A tyrosine on one of the target's helices sits in the middle of this site, between a hydrophobic stretch of that helix and a neighboring patch of serine, glycine and leucine. The target is a C40 family peptidase from Enterobacterales, possibly one domain of a larger protein, and the binder is a 125-residue nanobody. Every structure and verdict here comes from computation, and none from a measurement at the bench.

Target sequence: MNDDILTHAKRCTPAESCGYVVKTAFETVYLPCENISAEPGMYFRMSPEDYIRASFLGEVVALVHSHPGDGGQPYLSTVDRTLQIQSGLDWWLVSDERIHKFRCVPHLTGRQFEHGVTD

Starting nanobody: QVQLVESGGGSVQAGGSLRLSCAASGTTSSIRYMGWFRQAPGKEREGVAALFPPFGATYYADSVKGRFTVSLDNAKNTVYLQMNSLKPEDTALYYCAASRGTSLAAFLGQRNNYWGQGTQVTVSA

Computed backbone of the complex, before any changes:
């Protein structure tokens, strides 16, 4: 799963990769998604249809995206953090070939709680 | 601590339209799924439409695709079901539902949902 995430992020560079981590009845898997942003080198956008497909596969545990350029900031943007709080999902971020995991903690708006880093 | 109040049900001739409303109150900020179910006489309750507002994602049962539209007014905490081109087989008791979970399968499987009282829709031939 983590290798799939890192490989997808590397393959998408210089565009941001995106996808979902899904817990099925048998395993937790990474579902890579198309970045449909008009500016994929700077932003990511996922289709609503991809979320529905992921949520039929199992429980969506996290949204994943990458920061591939400019020394890849290992933090969620203010916009990303706002959407994370609304979604109720953990968000994982690939930066410098590492996976940074940010817990959704709505009562601490503006603060990010990283609870794991994976190479 | 979520209350759901439906309205807008009634009788209509085939080909007609109705709009159902469901006002949500209480601790609504953590609601992740909202939607509509229906139960026809002698049948099990089935999912009709669902909305995941954070990503603007919608689901429709195959039997209603293209005819029904689910939408949300965030300012009023009200979800709507616009039902067009109604058929006699759409006759059912329609329930508003909501869930704090992020799983569509759990929501459609009716696990841990909040429920409204139901509103009757009758479509005559």
């Amino acid at each position: 799963m983590n290798d799939d995430i890192l490989t997808h992020a590397k393959r998408c560079t210089p565009a941001e990769s995106c996808g979902y981590v899904v817990k099925t009845a048998f395993e937790t898997v990474y579902l890579p998604c198309e970045n449909i942003s008009a500016e994929p080198g700077m932003y990511f956008r996922m289709s609503p249809e991809d979320y529905i497909r992921a949520s039929f596969l199992g429980e969506v545990v996290a949204l994943v995206h990458s920061h591939p350029g400019d020394g890849g900031q290992p933090y969620l943007s203010t916009v990303d953090r706002t959407l994370q709080i609304q979604s109720g999902l953990d968000w994982w971020l690939v930066s410098d070939e590492r996976i940074h995991k940010f817990r959704c903690v709505p009562h601490l708006t503006g603060r990010q709680f990283e609870h794991g880093v994976t190479d | 601590q979520v209350q759901l109040v439906e309205s807008g049900g009634g009788s209509v001739q085939a080909g007609g339209s109705l709009r159902l409303s469901c006002a949500a109150s209480g601790t609504t900020s953590s609601i992740r799924y909202m939607g509509w179910f229906r139960q026809a006489p002698g049948k099990e309750r089935e999912g009709v439409a669902a909305l995941f507002p954070p990503f603007g994602a919608t689901y429709y049962a195959d039997s209603v695709k293209g005819r029904f539209t689910v939408s949300l007014d965030n300012a009023k905490n009200t979800v709507y079901l616009q039902m067009n081109s109604l058929k006699p087989e759409d006759t059912a008791l329609y329930y508003c539902a909501a869930s704090r979970g992020t799983s569509l399968a759990a929501f459609l499987g009716q696990r841990n949902n909040y429920w409204g009282q139901g509103t009757q829709v009758t479509v005559s031939a």

Numbering runs sequentially along each chain and follows no antibody scheme. The central tyrosine is the target's Tyr51. Substitutions are always in the nanobody, and each mutant is built on and compared with the template, meaning the best design so far.

The first mutant combines F52H and F55K in CDR2. The binder's Phe52 rests against target Tyr51 and Ser87, while its Phe55 nestles among target Tyr20, Tyr51, Leu63, Leu83, Ser87 and Leu89. The pair is predicted to be strongly deleterious. No reliable pose emerges, so there are no new contacts to read, but putting a charge into a largely hydrophobic pocket is a plausible cost.

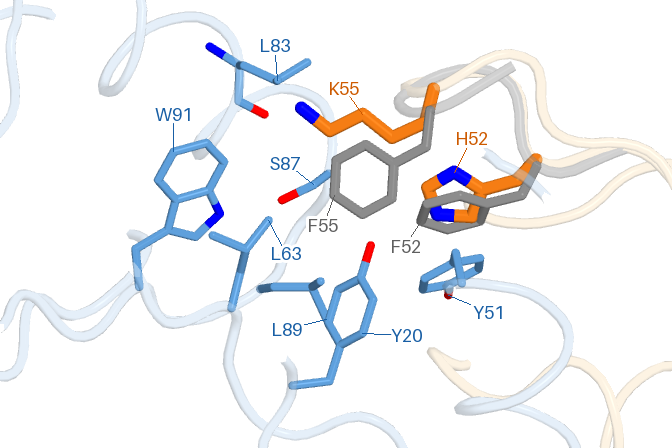
F55K and F52H overlaid on the template's pose near target Tyr20, Tyr51, Ser87 and Leu89, with old side chains gray, new ones orange and target residues blue. Only one of the repeated predictions is pictured each time, with dashes for its possible hydrogen bonds; the discussion ignores those that don't recur across predictions.

Next, F55Y adds a hydroxyl to the ring in that pocket, and L108P replaces a CDR3 leucine that leans on target Phe56. This mutant comes out far behind in the prediction, with its placement unresolved. The hydroxyl may lack a partner, or proline may distort CDR3; the two effects cannot be separated.

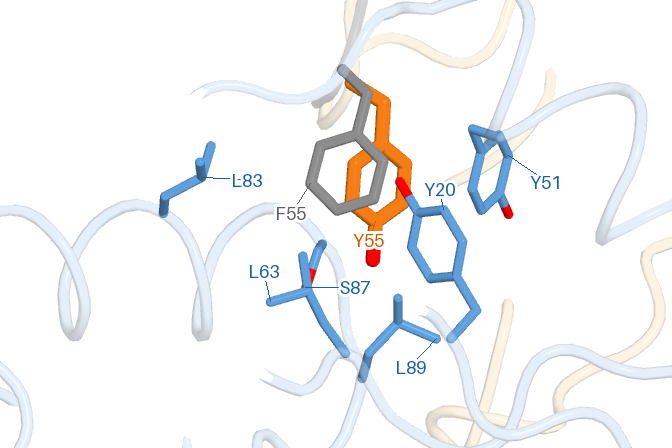
F55Y on the template's pose, amid target Tyr20, Tyr51, Leu63, Leu83 and Leu89.

F52D comes with T102A. Besides Phe52, this changes the binder's Thr102, which touches target Leu89 and hydrogen bonds through its backbone to target Tyr51. The combination is expected to hurt badly and yields no dependable complex. Alanine can still make a backbone bond, so I would suspect the carboxylate replacing an aromatic ring, though the lost threonine side chain could also matter.

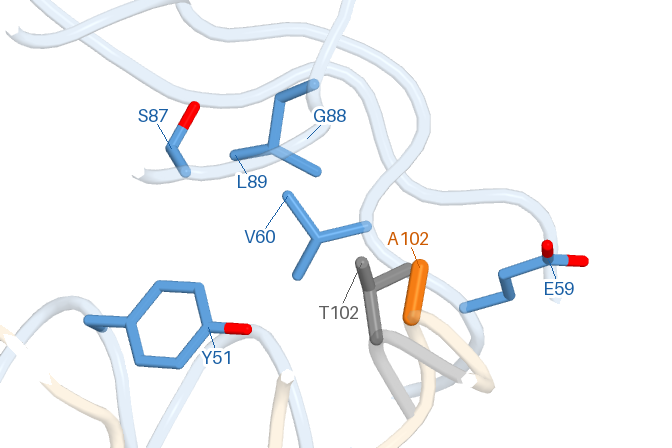
T102A on the template's pose, with target Tyr51, Glu59, Val60 and Leu89.

Another mutant pairs R32K with F55Q. The binder's Arg32, in CDR1, lies against target Ser87 and Gly88 and hydrogen bonds to the Ser87 backbone, while Phe55 fills its pocket. The result is computed to be highly unfavorable, and the docking is uncertain. Lysine keeps the charge but lacks arginine's flat, multi-donor tip, which may matter against a backbone carbonyl. This pair alone cannot convict either substitution.

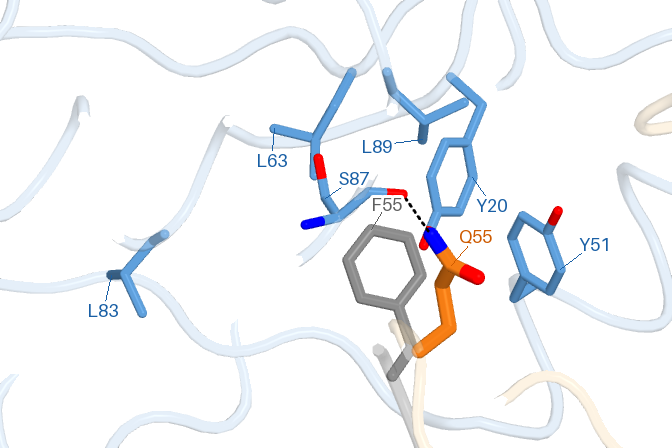
F55Q beside target Tyr20, Tyr51, Leu63, Ser87 and Leu89.

In CDR3, L104T and A105Y change a leucine that sits on target Ile52, Ser55 and Phe56 and an alanine that only grazes target Ser55. The mutant comes out behind in the prediction, without a trustworthy pose. Threonine is shorter and more polar than leucine and probably covers this helix face less well, while tyrosine may be too large for its spot.

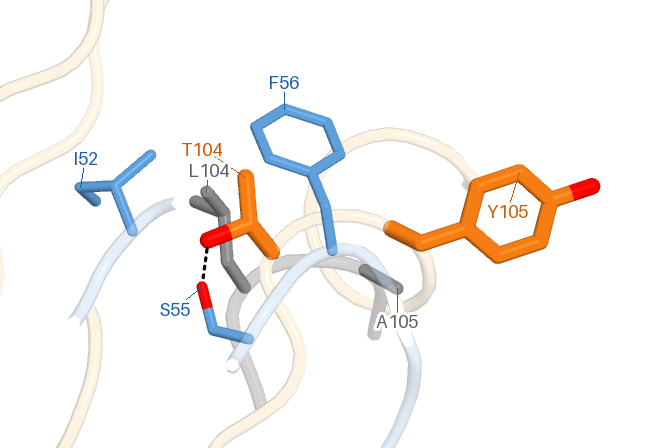
L104T and A105Y next to target Ile52, Ser55 and Phe56.

F55R and Y59I replace the pocket phenylalanine and the CDR2 tyrosine that contacts target Phe56. Together they are predicted to be very deleterious, and no clear binding mode is found. A charge among the target's leucines and the loss of an aromatic partner for its Phe56 are both reasonable explanations.

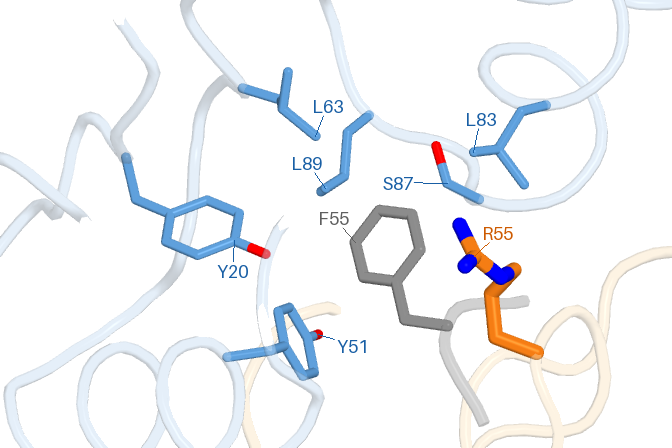
F55R on the template's pose, surrounded by target Tyr20, Tyr51, Leu63, Leu83 and Leu89.

P54A is then tried with F55K. The binder's Pro54 touches target Gln86 and Ser87, right beside the pocket that holds Phe55. The prediction puts this mutant far behind and leaves its pose unsettled. Both lysine mutants and the arginine mutant fare alike, which suggests that position 55 dislikes positive charge, although each carries a second substitution.

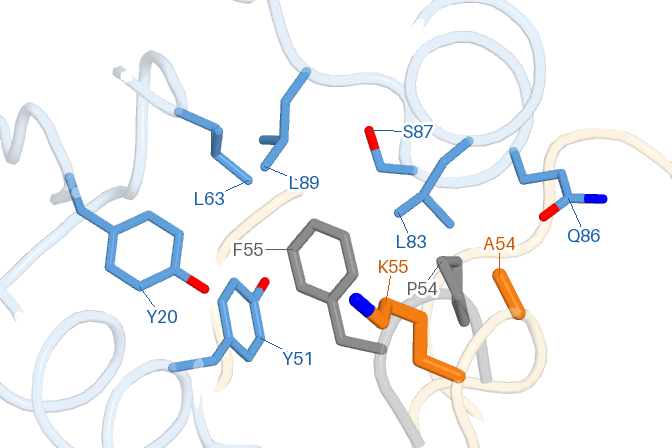
F55K and P54A on the template's pose, near target Tyr51, Gln86, Ser87 and Leu89.

With F52N and L104F, the binder gives up its ring against target Tyr51 and Ser87 and swaps the leucine on target Ile52, Ser55 and Phe56 for phenylalanine. This is expected to hurt, and the geometry cannot be trusted. Asparagine offers little nonpolar surface, and a rigid ring may not fit where leucine does.

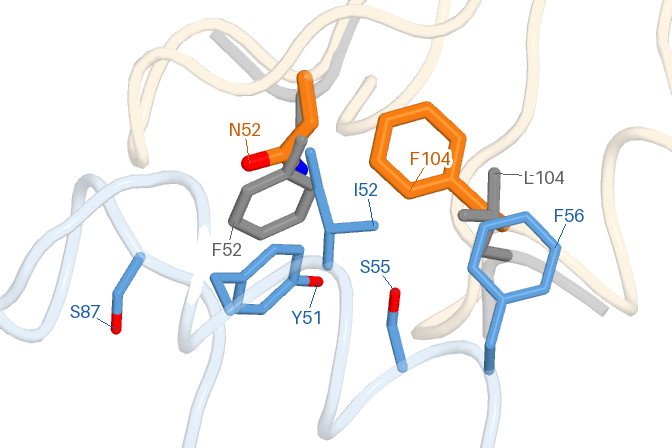
L104F and F52N with target Tyr51, Ile52, Ser55, Phe56 and Ser87.

F52H returns, now alongside A57W, which enlarges an alanine tucked against target Pro48 and Ile52. The pair is computed to be strongly unfavorable, with no credible docked structure. Tryptophan may simply not fit there. Every mutant that puts a more polar residue in place of Phe52 also falls behind, though none tests that change alone.

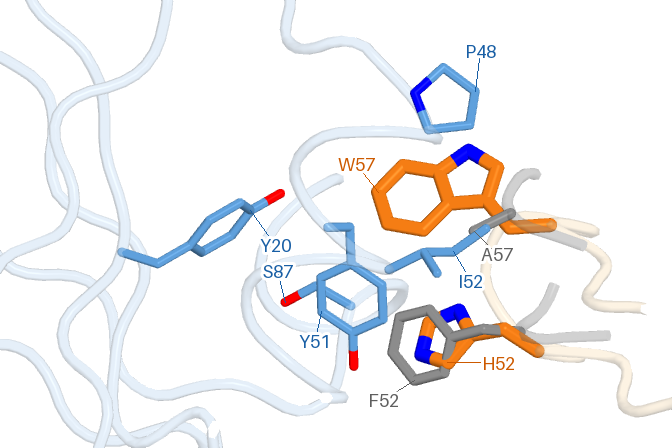
A57W and F52H near target Pro48, Tyr51, Ile52 and Ser87.

Y33I and L104Q remove a CDR1 tyrosine that hydrogen bonds to target Tyr51 and the leucine on the target helix. A large deleterious effect is predicted, and again the binder has no well-defined position. Isoleucine cannot make that bond, and glutamine brings an amide to a hydrophobic surface, but their shares of the loss are unknown.

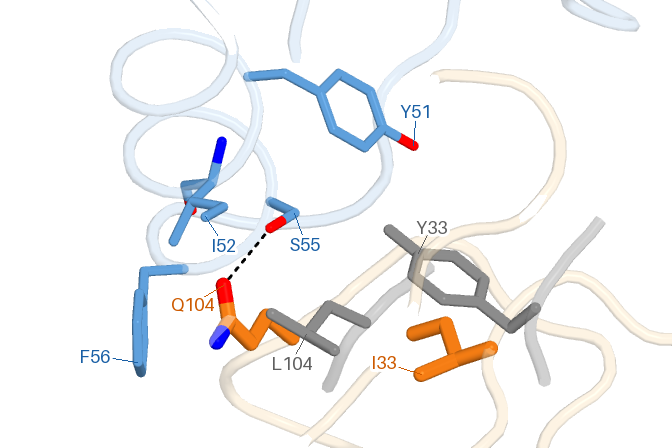
L104Q and Y33I with target Tyr51, Ile52, Ser55 and Phe56.

Y33L and F55Q take away the same hydrogen bond to target Tyr51 along with the ring in the pocket. This mutant comes out ahead in the prediction and becomes the template. Leu33 makes no lasting contact with the target, while Gln55 hydrogen bonds to target Tyr51 and lies against it and Ser87.

The whole pose also shifts. The binder's Arg32 gains a bond to the backbone of target Gly88, and its Phe52 leaves target Ser87 for Ile52 and Ser55. Binder Ala57 loses target Pro48, and binder Thr102 loses its backbone bond to target Tyr51. Since F55Q falls far behind when paired with R32K, context evidently matters. Perhaps removing Tyr33 lets the nanobody settle differently, with glutamine taking over as the partner for target Tyr51, but the credit belongs to the pair.

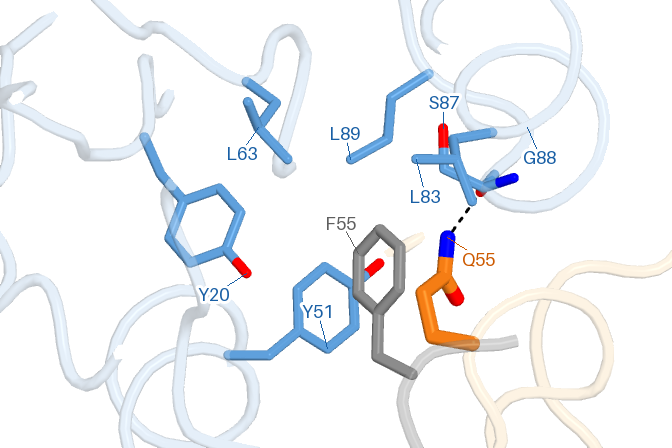
F55Q with target Tyr20, Tyr51, Ser87, Gly88 and Leu89.

On this template, P54G alone removes the proline ring that rests on target Ser87. It is predicted to be strongly beneficial and is carried forward. Gly54 merely brushes target Gln86 and Ser87, so new contacts do not explain the gain. Glycine allows backbone angles that proline forbids, which may let the CDR2 turn relax. The earlier P54A, combined with F55K on a different template, is no fair test of that idea.

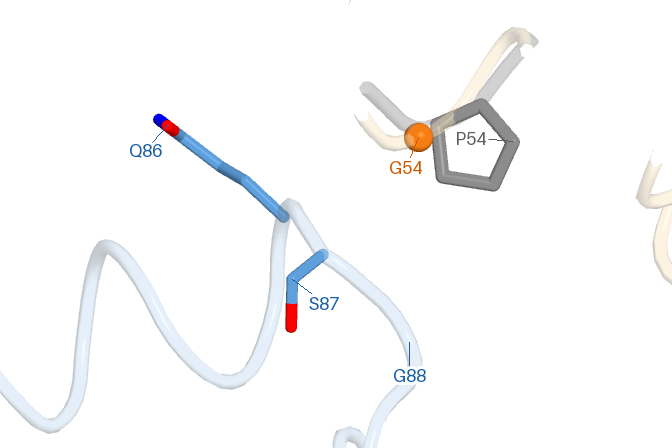
P54G beside target Gln86, Ser87 and Gly88.

T58Y and A105W enlarge a threonine that just reaches target Ile52 and an alanine that now sits on target Phe56. The pair is expected to hurt considerably. Tyr58 still only skims target Ile52 and Trp105 still meets target Phe56, so the bulk finds no new partners. Meanwhile the binder's Gln55 picks up contact with target Ser87 but loses its hydrogen bond to target Tyr51. The large rings may nudge the binder out of register, in keeping with the earlier mutant containing A105Y.

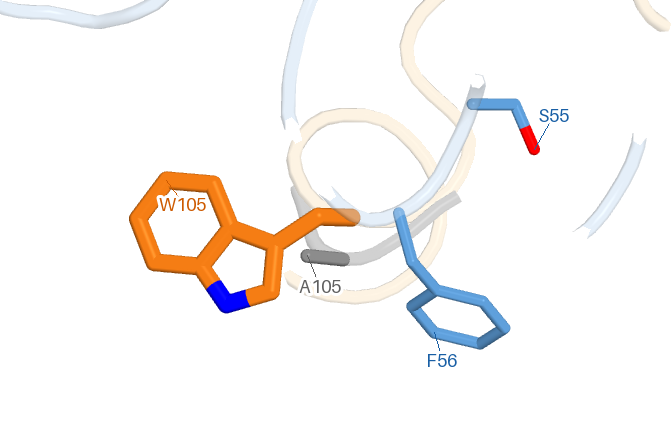
A105W against target Ser55 and Phe56.

L104Q is then tested by itself. In the template, the binder's Leu104 covers target Ile52, Ser55 and Phe56 and shares a backbone-to-backbone hydrogen bond with that serine. The substitution is computed to be highly unfavorable, leaving no convincing pose. Glutamine could keep the backbone bond, so the loss most likely reflects the value of leucine's nonpolar side chain.

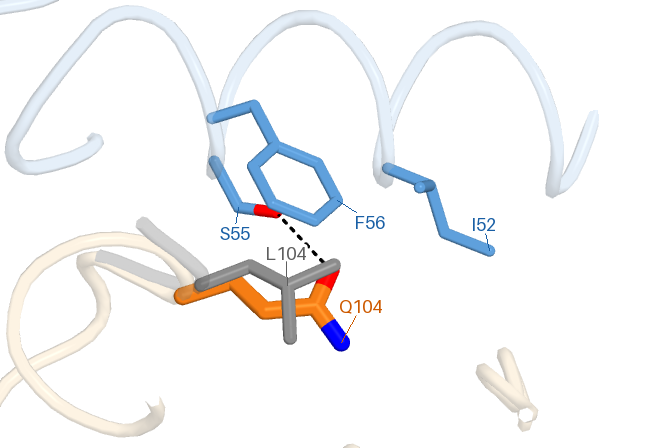
L104Q facing target Ile52, Ser55 and Phe56.

Y59R, also alone, replaces the binder tyrosine lying against target Phe56. It falls far behind in the prediction, and no firm placement is obtained. A flexible, charged side chain is apparently a poor stand-in for that ring. The earlier Y59I mutant is consistent with a need for an aromatic residue here.

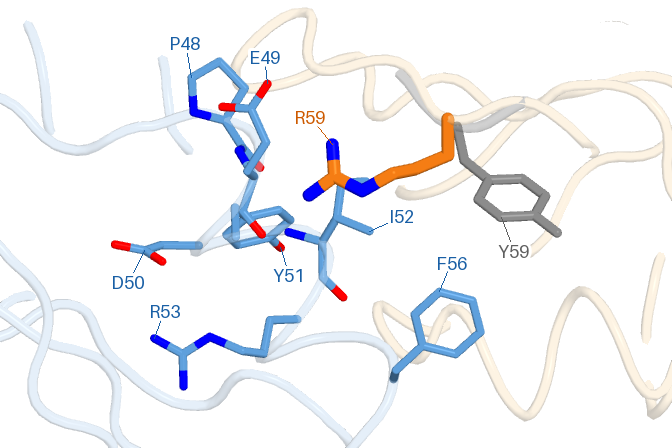
Y59R on the template's pose, with target Glu49, Asp50, Ile52, Arg53 and Phe56.

Q55I and G56N change neighbors in CDR2. Gln55 contacts target Tyr51 and hydrogen bonds both to it and to the backbone of target Ser87, whereas Gly56 has no persistent contact. The pair is predicted to be beneficial and becomes the template. Ile55 lies against target Tyr51, Ser87 and Leu89, Asn56 lightly touches target Pro48, and the binder's Ala57 gains contact with target Tyr51. In this pose, hydrophobic packing may be worth more than glutamine's hydrogen bonds, though Asn56 could also contribute by shaping the turn.

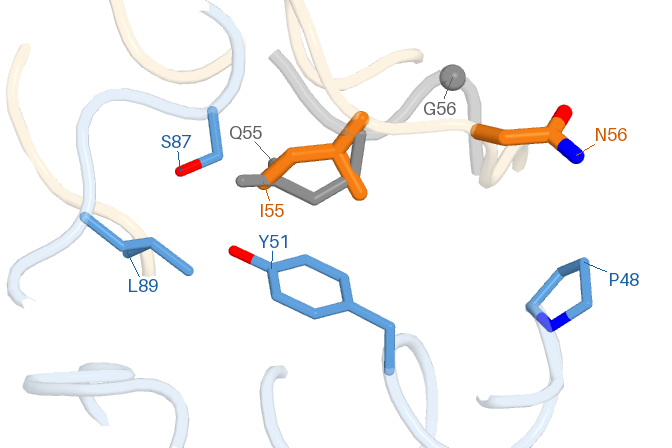
Q55I and G56N among target Pro48, Tyr51, Ser87 and Leu89.

T102P and L104N both fall in CDR3. By now the binder's Thr102 hydrogen bonds to target Glu59, including through its own backbone, and to the backbone of target Val60, which it also rests against. Leu104 holds its place on the target helix. The mutant is expected to hurt severely and gives no reliable structure. Proline has neither a backbone NH nor a hydroxyl to offer, and asparagine is another polar replacement for the leucine, so either could be responsible.

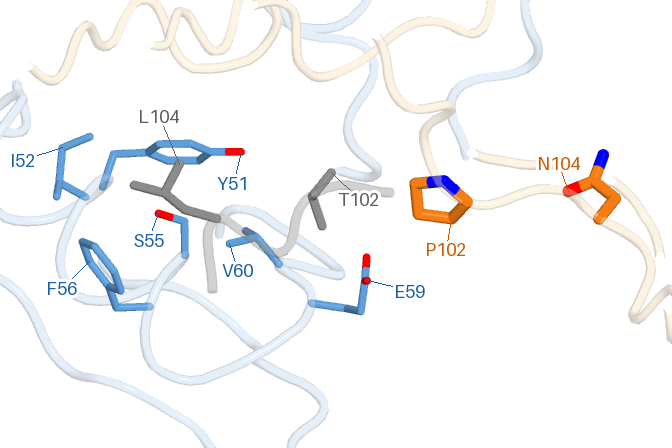
T102P and L104N on the template's pose, near target Ile52, Ser55, Phe56, Glu59 and Val60.

The best design overall is the template that emerges from Q55I and G56N. Relative to the start it carries Y33L, P54G, F55I and G56N, and it comes out far ahead in the prediction, with a confidently modelled interface.

Final nanobody: QVQLVESGGGSVQAGGSLRLSCAASGTTSSIRLMGWFRQAPGKEREGVAALFPGINATYYADSVKGRFTVSLDNAKNTVYLQMNSLKPEDTALYYCAASRGTSLAAFLGQRNNYWGQGTQVTVSA

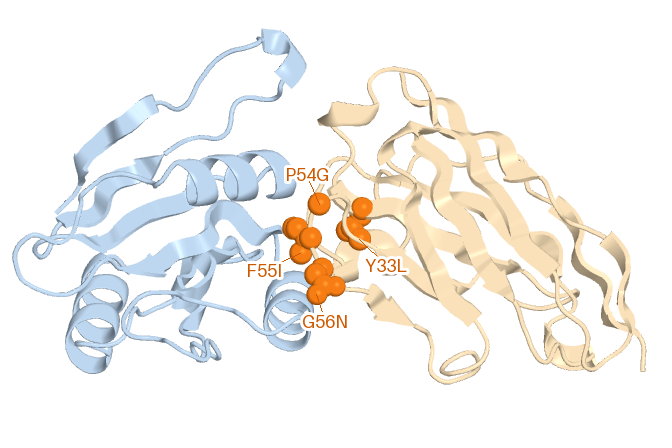
The whole final complex, with the target pale blue, the binder pale orange and the side chains that differ from the start as orange spheres.

For this target, the predictions favor nonpolar coverage of the helix bearing Tyr51, Ile52, Ser55 and Phe56. On the binder, that means leucine at 104 and tyrosine at 59, each supported by a single substitution, plus phenylalanine at 52 and leucine at 108, supported only by pairs. Position 55 does best as isoleucine against target Tyr51, Ser87 and Leu89, in the company of Leu33, Gly54 and Asn56. Of those, only the glycine has a benefit shown in isolation.

Around that core, the modelled interface uses polar anchors: binder Arg32 to the backbone of target Gly88, and binder Thr102 to target Glu59 and Val60, with binder Ser103 alongside on target Gly58 and Glu59. The predictions favor keeping these, and keeping alanine at binder positions 57 and 105. They argue against positive charge at 55 or 59, polar residues at 52 or 104, large rings at 57, 58 or 105, and proline at 54, 102 or 108, with the caveat that most of these warnings rest on double mutants.